# Minibinder mutations against a putative bacterial acetyltransferase

The target is a putative acetyltransferase from bacteria.

Target sequence: MSNDNEVRIELALNATDEVRLLIGELEAVLAAEYPPEQRHGLALDAIFQPHVRFFVATFHGAAVGCGGVALFPDFAEVKRMYVRDTARGQGVADAILARIEQEVRSAGLSLLRLETGTRQIAAMRLYTRMGFRECAAFGDYALMAPSAIANSVFLEKQVGT

Starting binder sequence: MDYSKMTAEELIKLMLKKARQGINSRDVFDYLMDTQDPEELIELIEKMAKETKDPGAREIYREYGEYVLFEAQRRLKEAQ

Co-folded model of the target and the binder:
Amino acid sequence: MSNDNEVRIELALNATDEVRLLIGELEAVLAAEYPPEQRHGLALDAIFQPHVRFFVATFHGAAVGCGGVALFPDFAEVKRMYVRDTARGQGVADAILARIEQEVRSAGLSLLRLETGTRQIAAMRLYTRMGFRECAAFGDYALMAPSAIANSVFLEKQVGT
Amino acid sequence: MDYSKMTAEELIKLMLKKARQGINSRDVFDYLMDTQDPEELIELIEKMAKETKDPGAREIYREYGEYVLFEAQRRLKEAQ
């Protein structure tokens, strides 16, 4: 009650109706902008794997955004970042990323990476503000056909040193 | 559910089943790490990835093997 105006970030343990709605909204946005072979996000059956931590942001008692992180031996990857338009300007994405950075540090990792589409201008601005810088395609992206990553931007940040 | 009555292969399949149902499977993974030799677990997972007829499972099993290695290395560092 006293923190209704505060963004709250909580680990999601289940694909609740709210999680399914948020992921569905994100997928609809990306489907409008990119062909299927250029969409590299985690499906629901990948989000709840043991190496993935998925978070839901609430504001004024409602789920308004999400984001997750997949942990690999040498780096972590941000996945499924999304904030509803109605919650823009409230620091929601910043709070999700701050929680993700905590998870990366707690896991003993120092390198956080992500892929985003060239048309996601607001996302690019957010990540630049949060200290991410462009990098080469990494992991499985480096093995993909050029057409699959033609609209991809790869970013990375050192965390937790 | 009583994980002590299940084989490592059954538990690995359970992780995938739980995730496909939208249920976090970290508890099963932690049980495996607490009860199995990591090298043997990685070999089993690699075998399961090679043998599975479900293409969606193959990549997920490969990621499980990577994460077993990650967690084993992390646990060794914590013990030092």
């Amino acid at each position: 009650m006293s923190n209704d105006n505060e963004v709250r970030i909580e680990l999601a343990l289940n694909a609740t109706d709210e999680v399914r709605l948020l992921i569905g909204e994100l997928e609809a946005v990306l489907a409008a902008e990119y062909p299927p072979e250029q969409r590299h996000g985690l499906a629901l059956d990948a989000i709840f794997q043991p190496h993935v931590r998925f978070f839901v942001a609430t504001f004024h008692g409602a789920a308004v955004g999400c984001g997750g992180v997949a942990l690999f031996p040498d780096f972590a990857e941000v996945k499924r970042m999304y904030v509803r338009d109605t919650a823009r300007g409230q620091g929601v994405a910043d709070a999700i990323l701050a929680r993700i950075e905590q998870e990366v540090r707690s896991a003993g990792l120092s390198l956080l990476r992500l892929e985003t589409g060239t048309r996601q201008i607001a996302a690019m601005r957010l990540y630049t503000r949060m200290g991410f810088r462009e990098c080469a395609a990494f992991g499985d992206y480096a093995l993909m056909a050029p057409s699959a990553i033609a609209n991809s931007v790869f970013l990375e940040k050192q965390v937790g040193t | 559910m009583d994980y002590s009555k299940m084989t490592a292969e059954e538990l690995i399949k359970l992780m995938l089943k739980k995730a496909r149902q939208g249920i976090n499977s970290r508890d099963v993974f932690d049980y495996l790490m607490d009860t199995q030799d990591p090298e043997e677990l990685i070999e089993l997972i690699e075998k399961m990835a090679k043998e599975t007829k479900d293409p969606g499972a193959r990549e997920i099993y490969r990621e499980y093997g990577e994460y077993v290695l990650f967690e084993a290395q992390r646990r060794l560092k914590e013990a030092q």

All structures and binding effects described here are predicted by computation rather than measured in a laboratory.

## 1. Ala19→Tyr

Ala19→Tyr, in the binder's first helix, is predicted to be strongly deleterious. In the template (the best design so far, here the starting binder), Ala19 rests against target Gln49. The mutant has no reliable bound model, possibly because an aromatic ring cannot fit in the space a methyl group occupied.

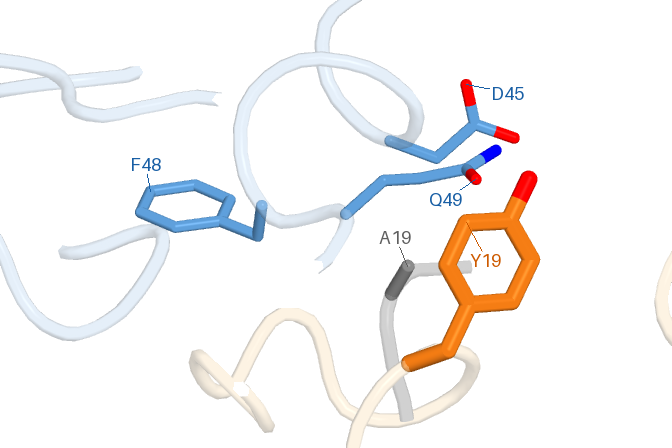
Ala19→Tyr near target Asp45, Phe48 and Gln49, with the old side chain in gray, the new one in orange and target residues in blue. Each close-up shows one of several predicted models, with close polar atoms joined by dashes; the text follows the consensus of the predictions, so the two can differ.

## 2. Glu66→Ala

In the fourth helix, Glu66→Ala is predicted to be neutral. Alanine touches target Pro73 just as glutamate does, so the carboxylate seems dispensable. Elsewhere, binder Arg26 and Tyr67 pick up contacts with target Arg53, while Arg26 loses its hydrogen bond to the backbone of target Pro50. The template keeps Glu66.

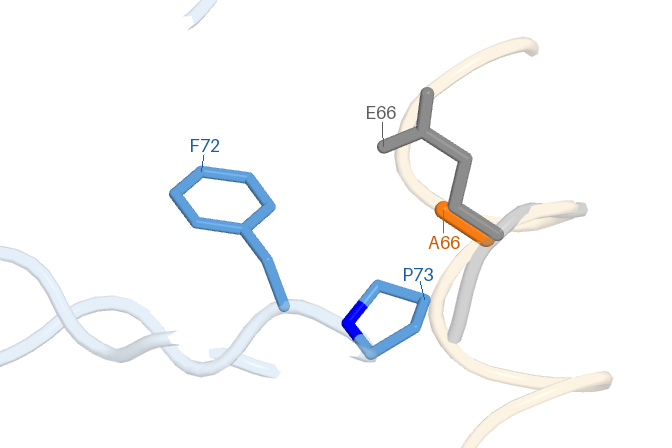
Glu66→Ala beside target Phe72 and Pro73.

## 3. Asn24→Tyr

The loop mutation Asn24→Tyr is predicted to make little difference. Tyrosine preserves the packing and backbone hydrogen bond with target Leu13, and also reaches target Leu11 and Phe48. The extra hydrophobic contact brings no clear benefit, so Asn24 stays.

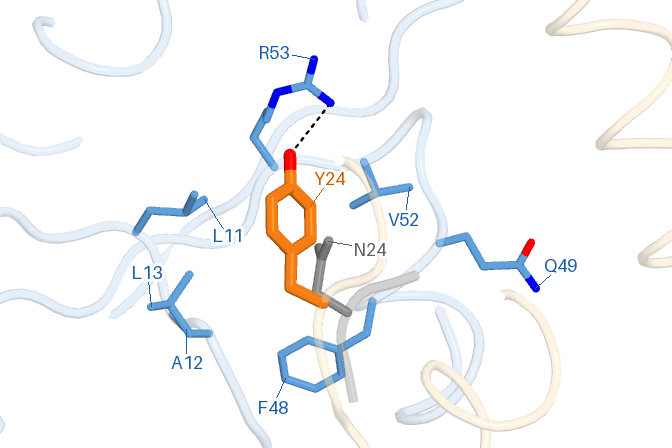
Asn24→Tyr with surrounding target residues, including Leu11, Leu13 and Phe48.

## 4. Glu66→Asn

A neutral result is predicted for Glu66→Asn. Contact with target Pro73 persists, binder Tyr67 gains a hydrogen bond to target Arg53, and binder Arg26 loses its bond to target Pro50. Like alanine, asparagine suggests that simply removing this charge matters little. The template is unchanged.

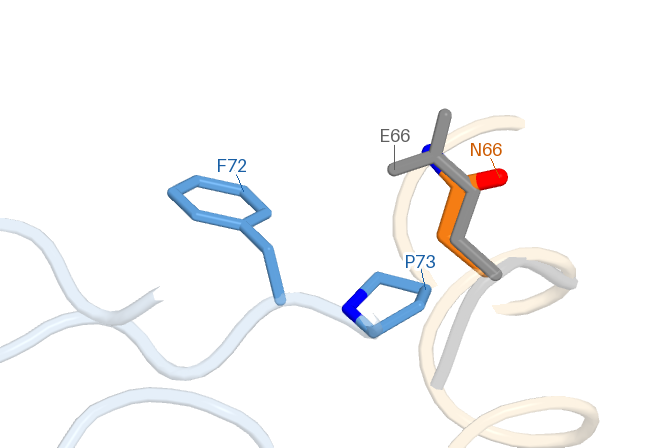
Glu66→Asn next to target Phe72 and Pro73.

## 5. Ser25→His and Phe70→Glu

Together, Ser25→His and Phe70→Glu are predicted to be highly deleterious, and the complex cannot be modelled with confidence. In the template, the loop residue Ser25 forms a backbone hydrogen bond with target Phe48, and Phe70, in the fourth helix, covers target Pro73, Ala107 and Leu109. A carboxylate is a poor chemical match for that nonpolar patch, but this mutant cannot separate the two effects.

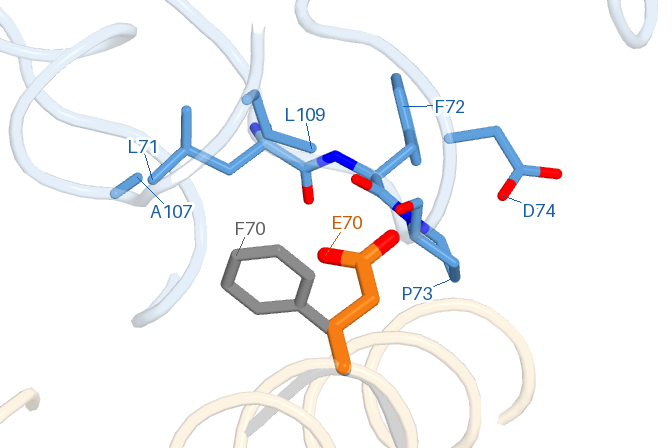
Phe70→Glu, overlaid on the template's pose, near target Pro73, Ala107 and Leu109.

## 6. Gly22→Ala

Gly22→Ala is predicted to be deleterious. The template's Gly22 lies in a loop and pairs its backbone with that of target Ala15, whereas the mutant's placement is uncertain. A methyl group may crowd this close approach or disfavor the loop conformation that glycine allows.

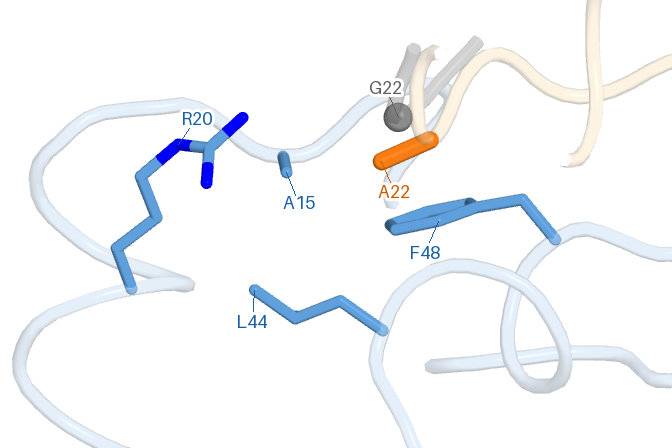
Gly22→Ala among target Ala15, Arg20, Leu44 and Phe48.

## 7. Glu59→Thr and Ile60→Gln

Glu59→Thr with Ile60→Gln, both in the fourth helix, is predicted to be beneficial. Glu59 sits near the like-charged target Asp140, while Thr59 makes no lasting contact. Ile60 only grazes target Gln49, whereas Gln60 packs against it and forms a hydrogen bond. Binder Arg26 and Tyr67 also engage target Arg53, giving up a bond to target Pro50 and packing with target Leu71, respectively.

Relief of repulsion and a better polar match are both plausible causes, and neither is tested alone. This mutant becomes the template.

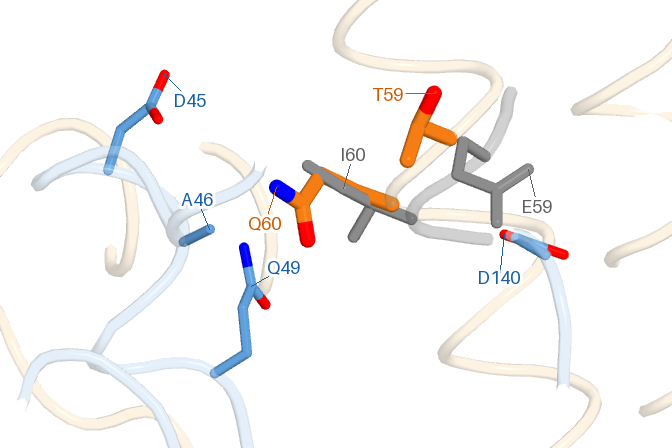
Glu59→Thr and Ile60→Gln with target Asp45, Ala46, Gln49 and Asp140.

## 8. Ile23→Phe

The prediction for Ile23→Phe is neutral. Either side chain at this loop position only brushes target Leu13, Asn14 and Phe48. Binder Arg20 gains a salt bridge to target Asp45 and binder Tyr67 regains target Leu71, but without a net advantage. Ile23 is retained.

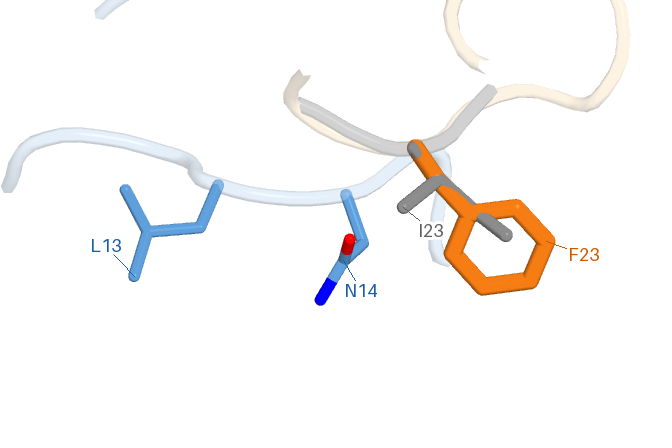
Ile23→Phe beside target Leu13 and Asn14.

## 9. Gly22→Tyr

Gly22→Tyr is predicted to be severely deleterious, leaving no dependable bound arrangement. The penalty exceeds alanine's, which fits the idea that the loop has little room for a side chain where its backbone meets target Ala15.

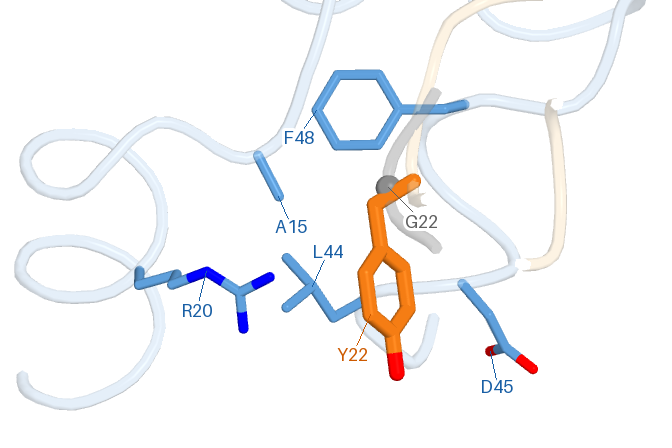
Gly22→Tyr near target Ala15, Arg20, Leu44, Asp45 and Phe48.

## 10. Phe70→Asp

A strongly deleterious effect is predicted for Phe70→Asp. A short, charged group replaces the ring covering target Pro73, Ala107 and Leu109, and no convincing complex emerges. This suggests that losing Phe70 could have been enough to explain mutant 5.

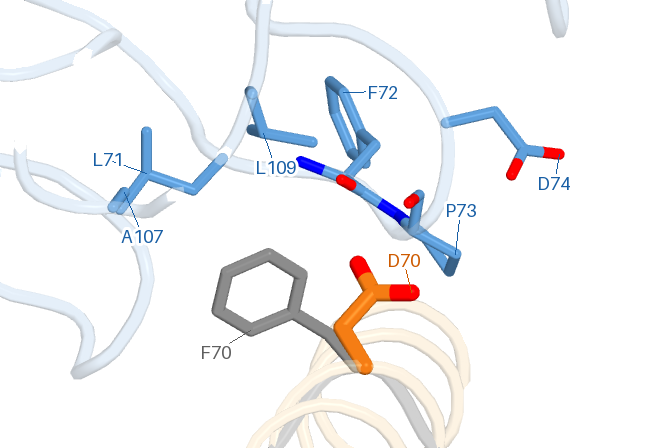
Phe70→Asp, placed on the template's pose, facing target Pro73, Ala107 and Leu109.

## 11. Phe70→Ala

Phe70→Ala is predicted to be highly deleterious. The binder has no well-defined position on the target, even though no charge is introduced. The patch around target Pro73 and Leu109 therefore appears to need substantial nonpolar bulk, which a methyl group cannot supply.

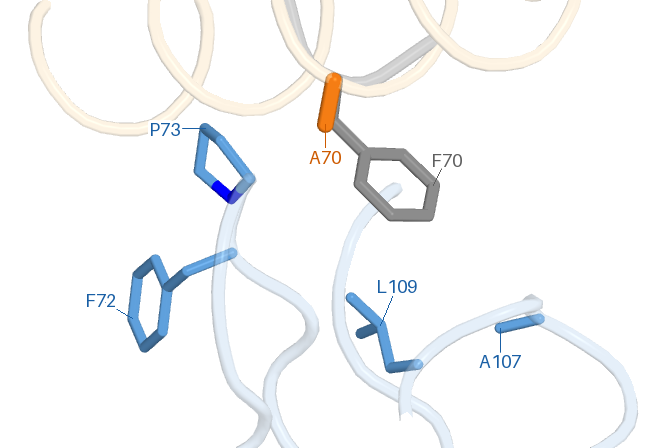
Phe70→Ala, superimposed on the template's pose, with target Phe72, Pro73, Ala107 and Leu109.

## 12. Ala19→Gly

Ala19→Gly is predicted to be beneficial. Alanine's packing against target Gln49 gives way to glancing contact with target Leu44, Asp45 and Gln49. Glycine usually costs helix stability, but here removing the methyl may let the first helix settle more comfortably against the target, consistent with the tyrosine result. Gly19 joins the template.

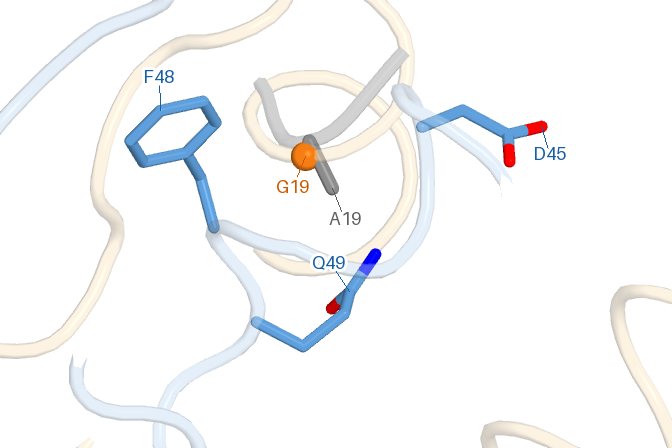
Ala19→Gly opposite target Asp45, Phe48 and Gln49.

## 13. Leu16→Phe and Ile23→Phe

Combining Leu16→Phe in the first helix with Ile23→Phe is predicted to be deleterious. Both positions go from marginal contact to packing, Phe16 against target Gln49 and Phe23 against target Asn14. Other contacts appear, including a salt bridge from binder Arg62 to target Asp140. However, binder Tyr64 loses its packing and hydrogen bond with target Gln49, and binder Arg26 leaves target Arg53.

Phe16 may be displacing Tyr64. Ile23→Phe alone was neutral, but on an earlier template, so the attribution is tentative. Neither mutation is kept.

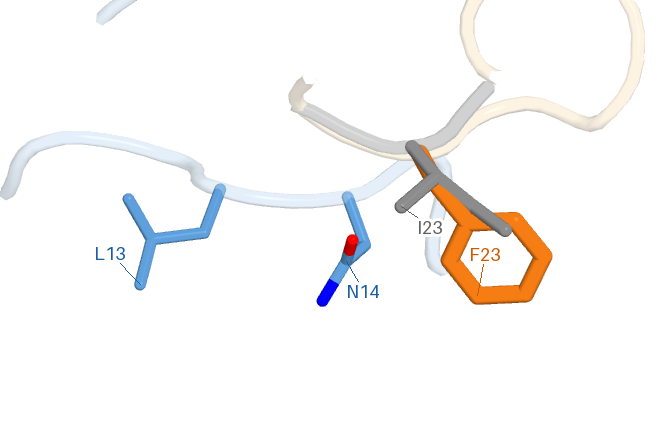
Ile23→Phe in the double mutant, beside target Leu13 and Asn14.

## 14. Tyr67→Ile

For Tyr67→Ile, in the fourth helix, the predicted effect is strongly deleterious. Tyrosine lies against target Pro50, His51 and Leu71 and hydrogen-bonds to target Arg53; the mutant yields no trustworthy complex. Isoleucine lacks the ring, reach and hydroxyl, so hydrophobicity alone seems insufficient here.

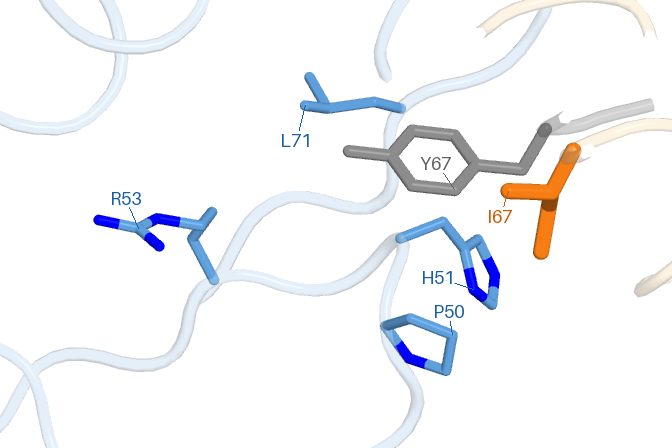
Tyr67→Ile amid target Pro50, His51, Arg53 and Leu71.

## 15. Gly19→Val

Gly19→Val is predicted to be very deleterious. Valine packs against target Asp45 and Gln49, but binder Arg20 loses its packing with target Asp45, and binder Arg26 with target Pro50. Binder Glu63 switches its hydrogen bond from target His51 to Gln49. The branched side chain probably acts as a wedge, adding local contact while disturbing the wider interface. Gly19 remains.

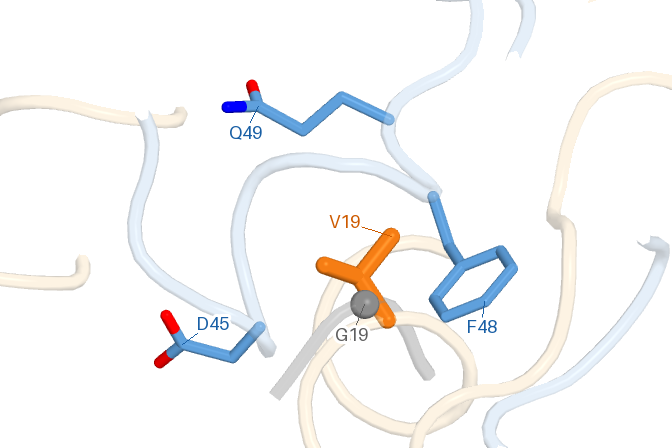
Gly19→Val against target Asp45, Phe48 and Gln49.

## 16. Glu63→Leu

In the fourth helix, Glu63→Leu is predicted to be strongly deleterious. Leucine still touches target His51 but cannot hydrogen-bond to it, and packing with target Phe72 disappears. A backbone bond gained between binder Ser25 and target Phe48 does not compensate. The site appears to want a polar partner, and the template keeps Glu63.

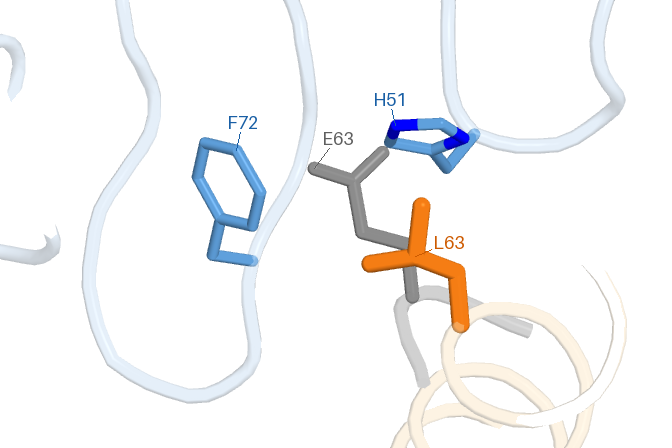
Glu63→Leu beside target His51 and Phe72.

## 17. Arg26→Asn

Arg26→Asn, in the second helix, is predicted to be beneficial. Arginine packs against target Pro50 and Arg53, bringing positive charges close together. Asparagine only skims target Leu13 and Pro50, so the gain may come from relieving that repulsion. Binder Asn24 also gains hydrogen bonds to target Asn14, and binder Arg62 forms a salt bridge with target Asp140. Asn26 is carried forward.

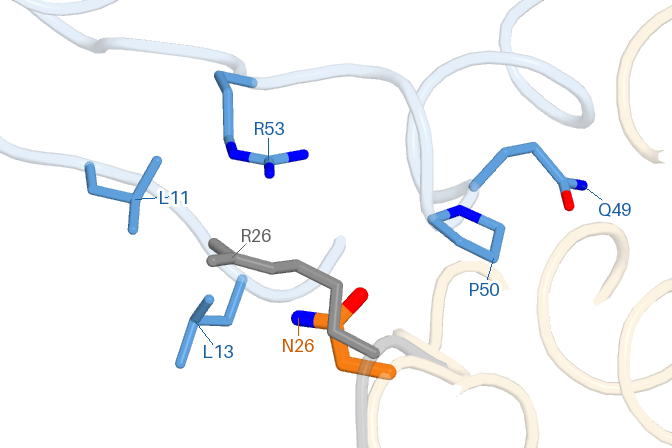
Arg26→Asn near target Leu13, Pro50 and Arg53.

## 18. Glu66→Arg

The charge reversal Glu66→Arg is predicted to be beneficial. Glutamate touches target Phe72 and Pro73, while arginine keeps only Phe72. Binder Glu63 gains a salt bridge to target Lys79, and binder Tyr64 packs against target His51. The backbone bond from binder Asn24 to target Leu13 is lost, as is the salt bridge from binder Arg62 to target Asp140.

Alanine and asparagine were neutral on the starting template, so arginine's length or positive charge may matter, although its own contacts do not settle why. This mutant becomes the template.

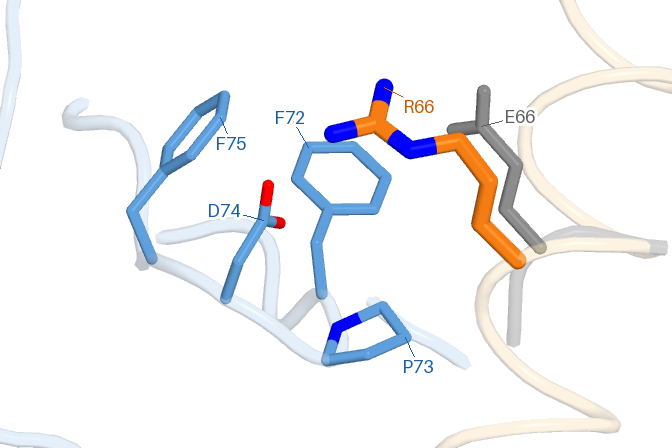
Glu66→Arg with target Phe72, Pro73, Asp74 and Phe75.

## The best design

Mutant 18 is the best overall, combining Ala19→Gly, Arg26→Asn, Glu59→Thr, Ile60→Gln and Glu66→Arg. It is predicted to be a large improvement on the starting binder, with a confidently modelled interface.

Final binder sequence: MDYSKMTAEELIKLMLKKGRQGINSNDVFDYLMDTQDPEELIELIEKMAKETKDPGARTQYREYGRYVLFEAQRRLKEAQ

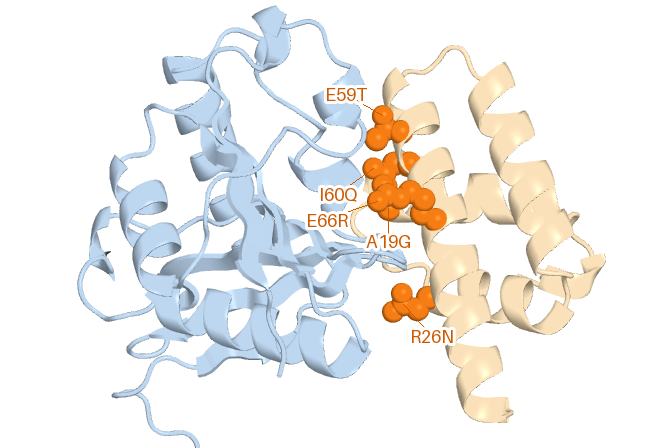
The final complex, with the target in pale blue, the binder in pale orange and side chains that differ from the start as orange spheres.

## What the predictions favor

The binder's fourth helix carries much of the modelled interface. The predictions favor a large hydrophobic ring at position 70, over target Phe72, Pro73 and Leu109, and tyrosine at 67, against target Pro50, His51, Leu71 and Arg53. Glutamate at 63 suits target His51 and Lys79, and arginine is preferred at 66, beside target Phe72. Binder Tyr64 engages target Gln49 and His51, though it is never mutated itself. Uncharged polar residues at 59 and 60 are favored as a pair.

The first helix and following loop appear to need a close approach, with glycine at 19 near target Asp45 and Gln49 and glycine at 22 against target Ala15. Binder positions 23 and 24 tolerate aromatic rings individually without gaining from them.

The predictions argue against side chains at binder positions 19 and 22, small or acidic residues at 70, and aliphatic replacements at 63 and 67. Like charges facing target Arg53 or Asp140 are probably also best avoided.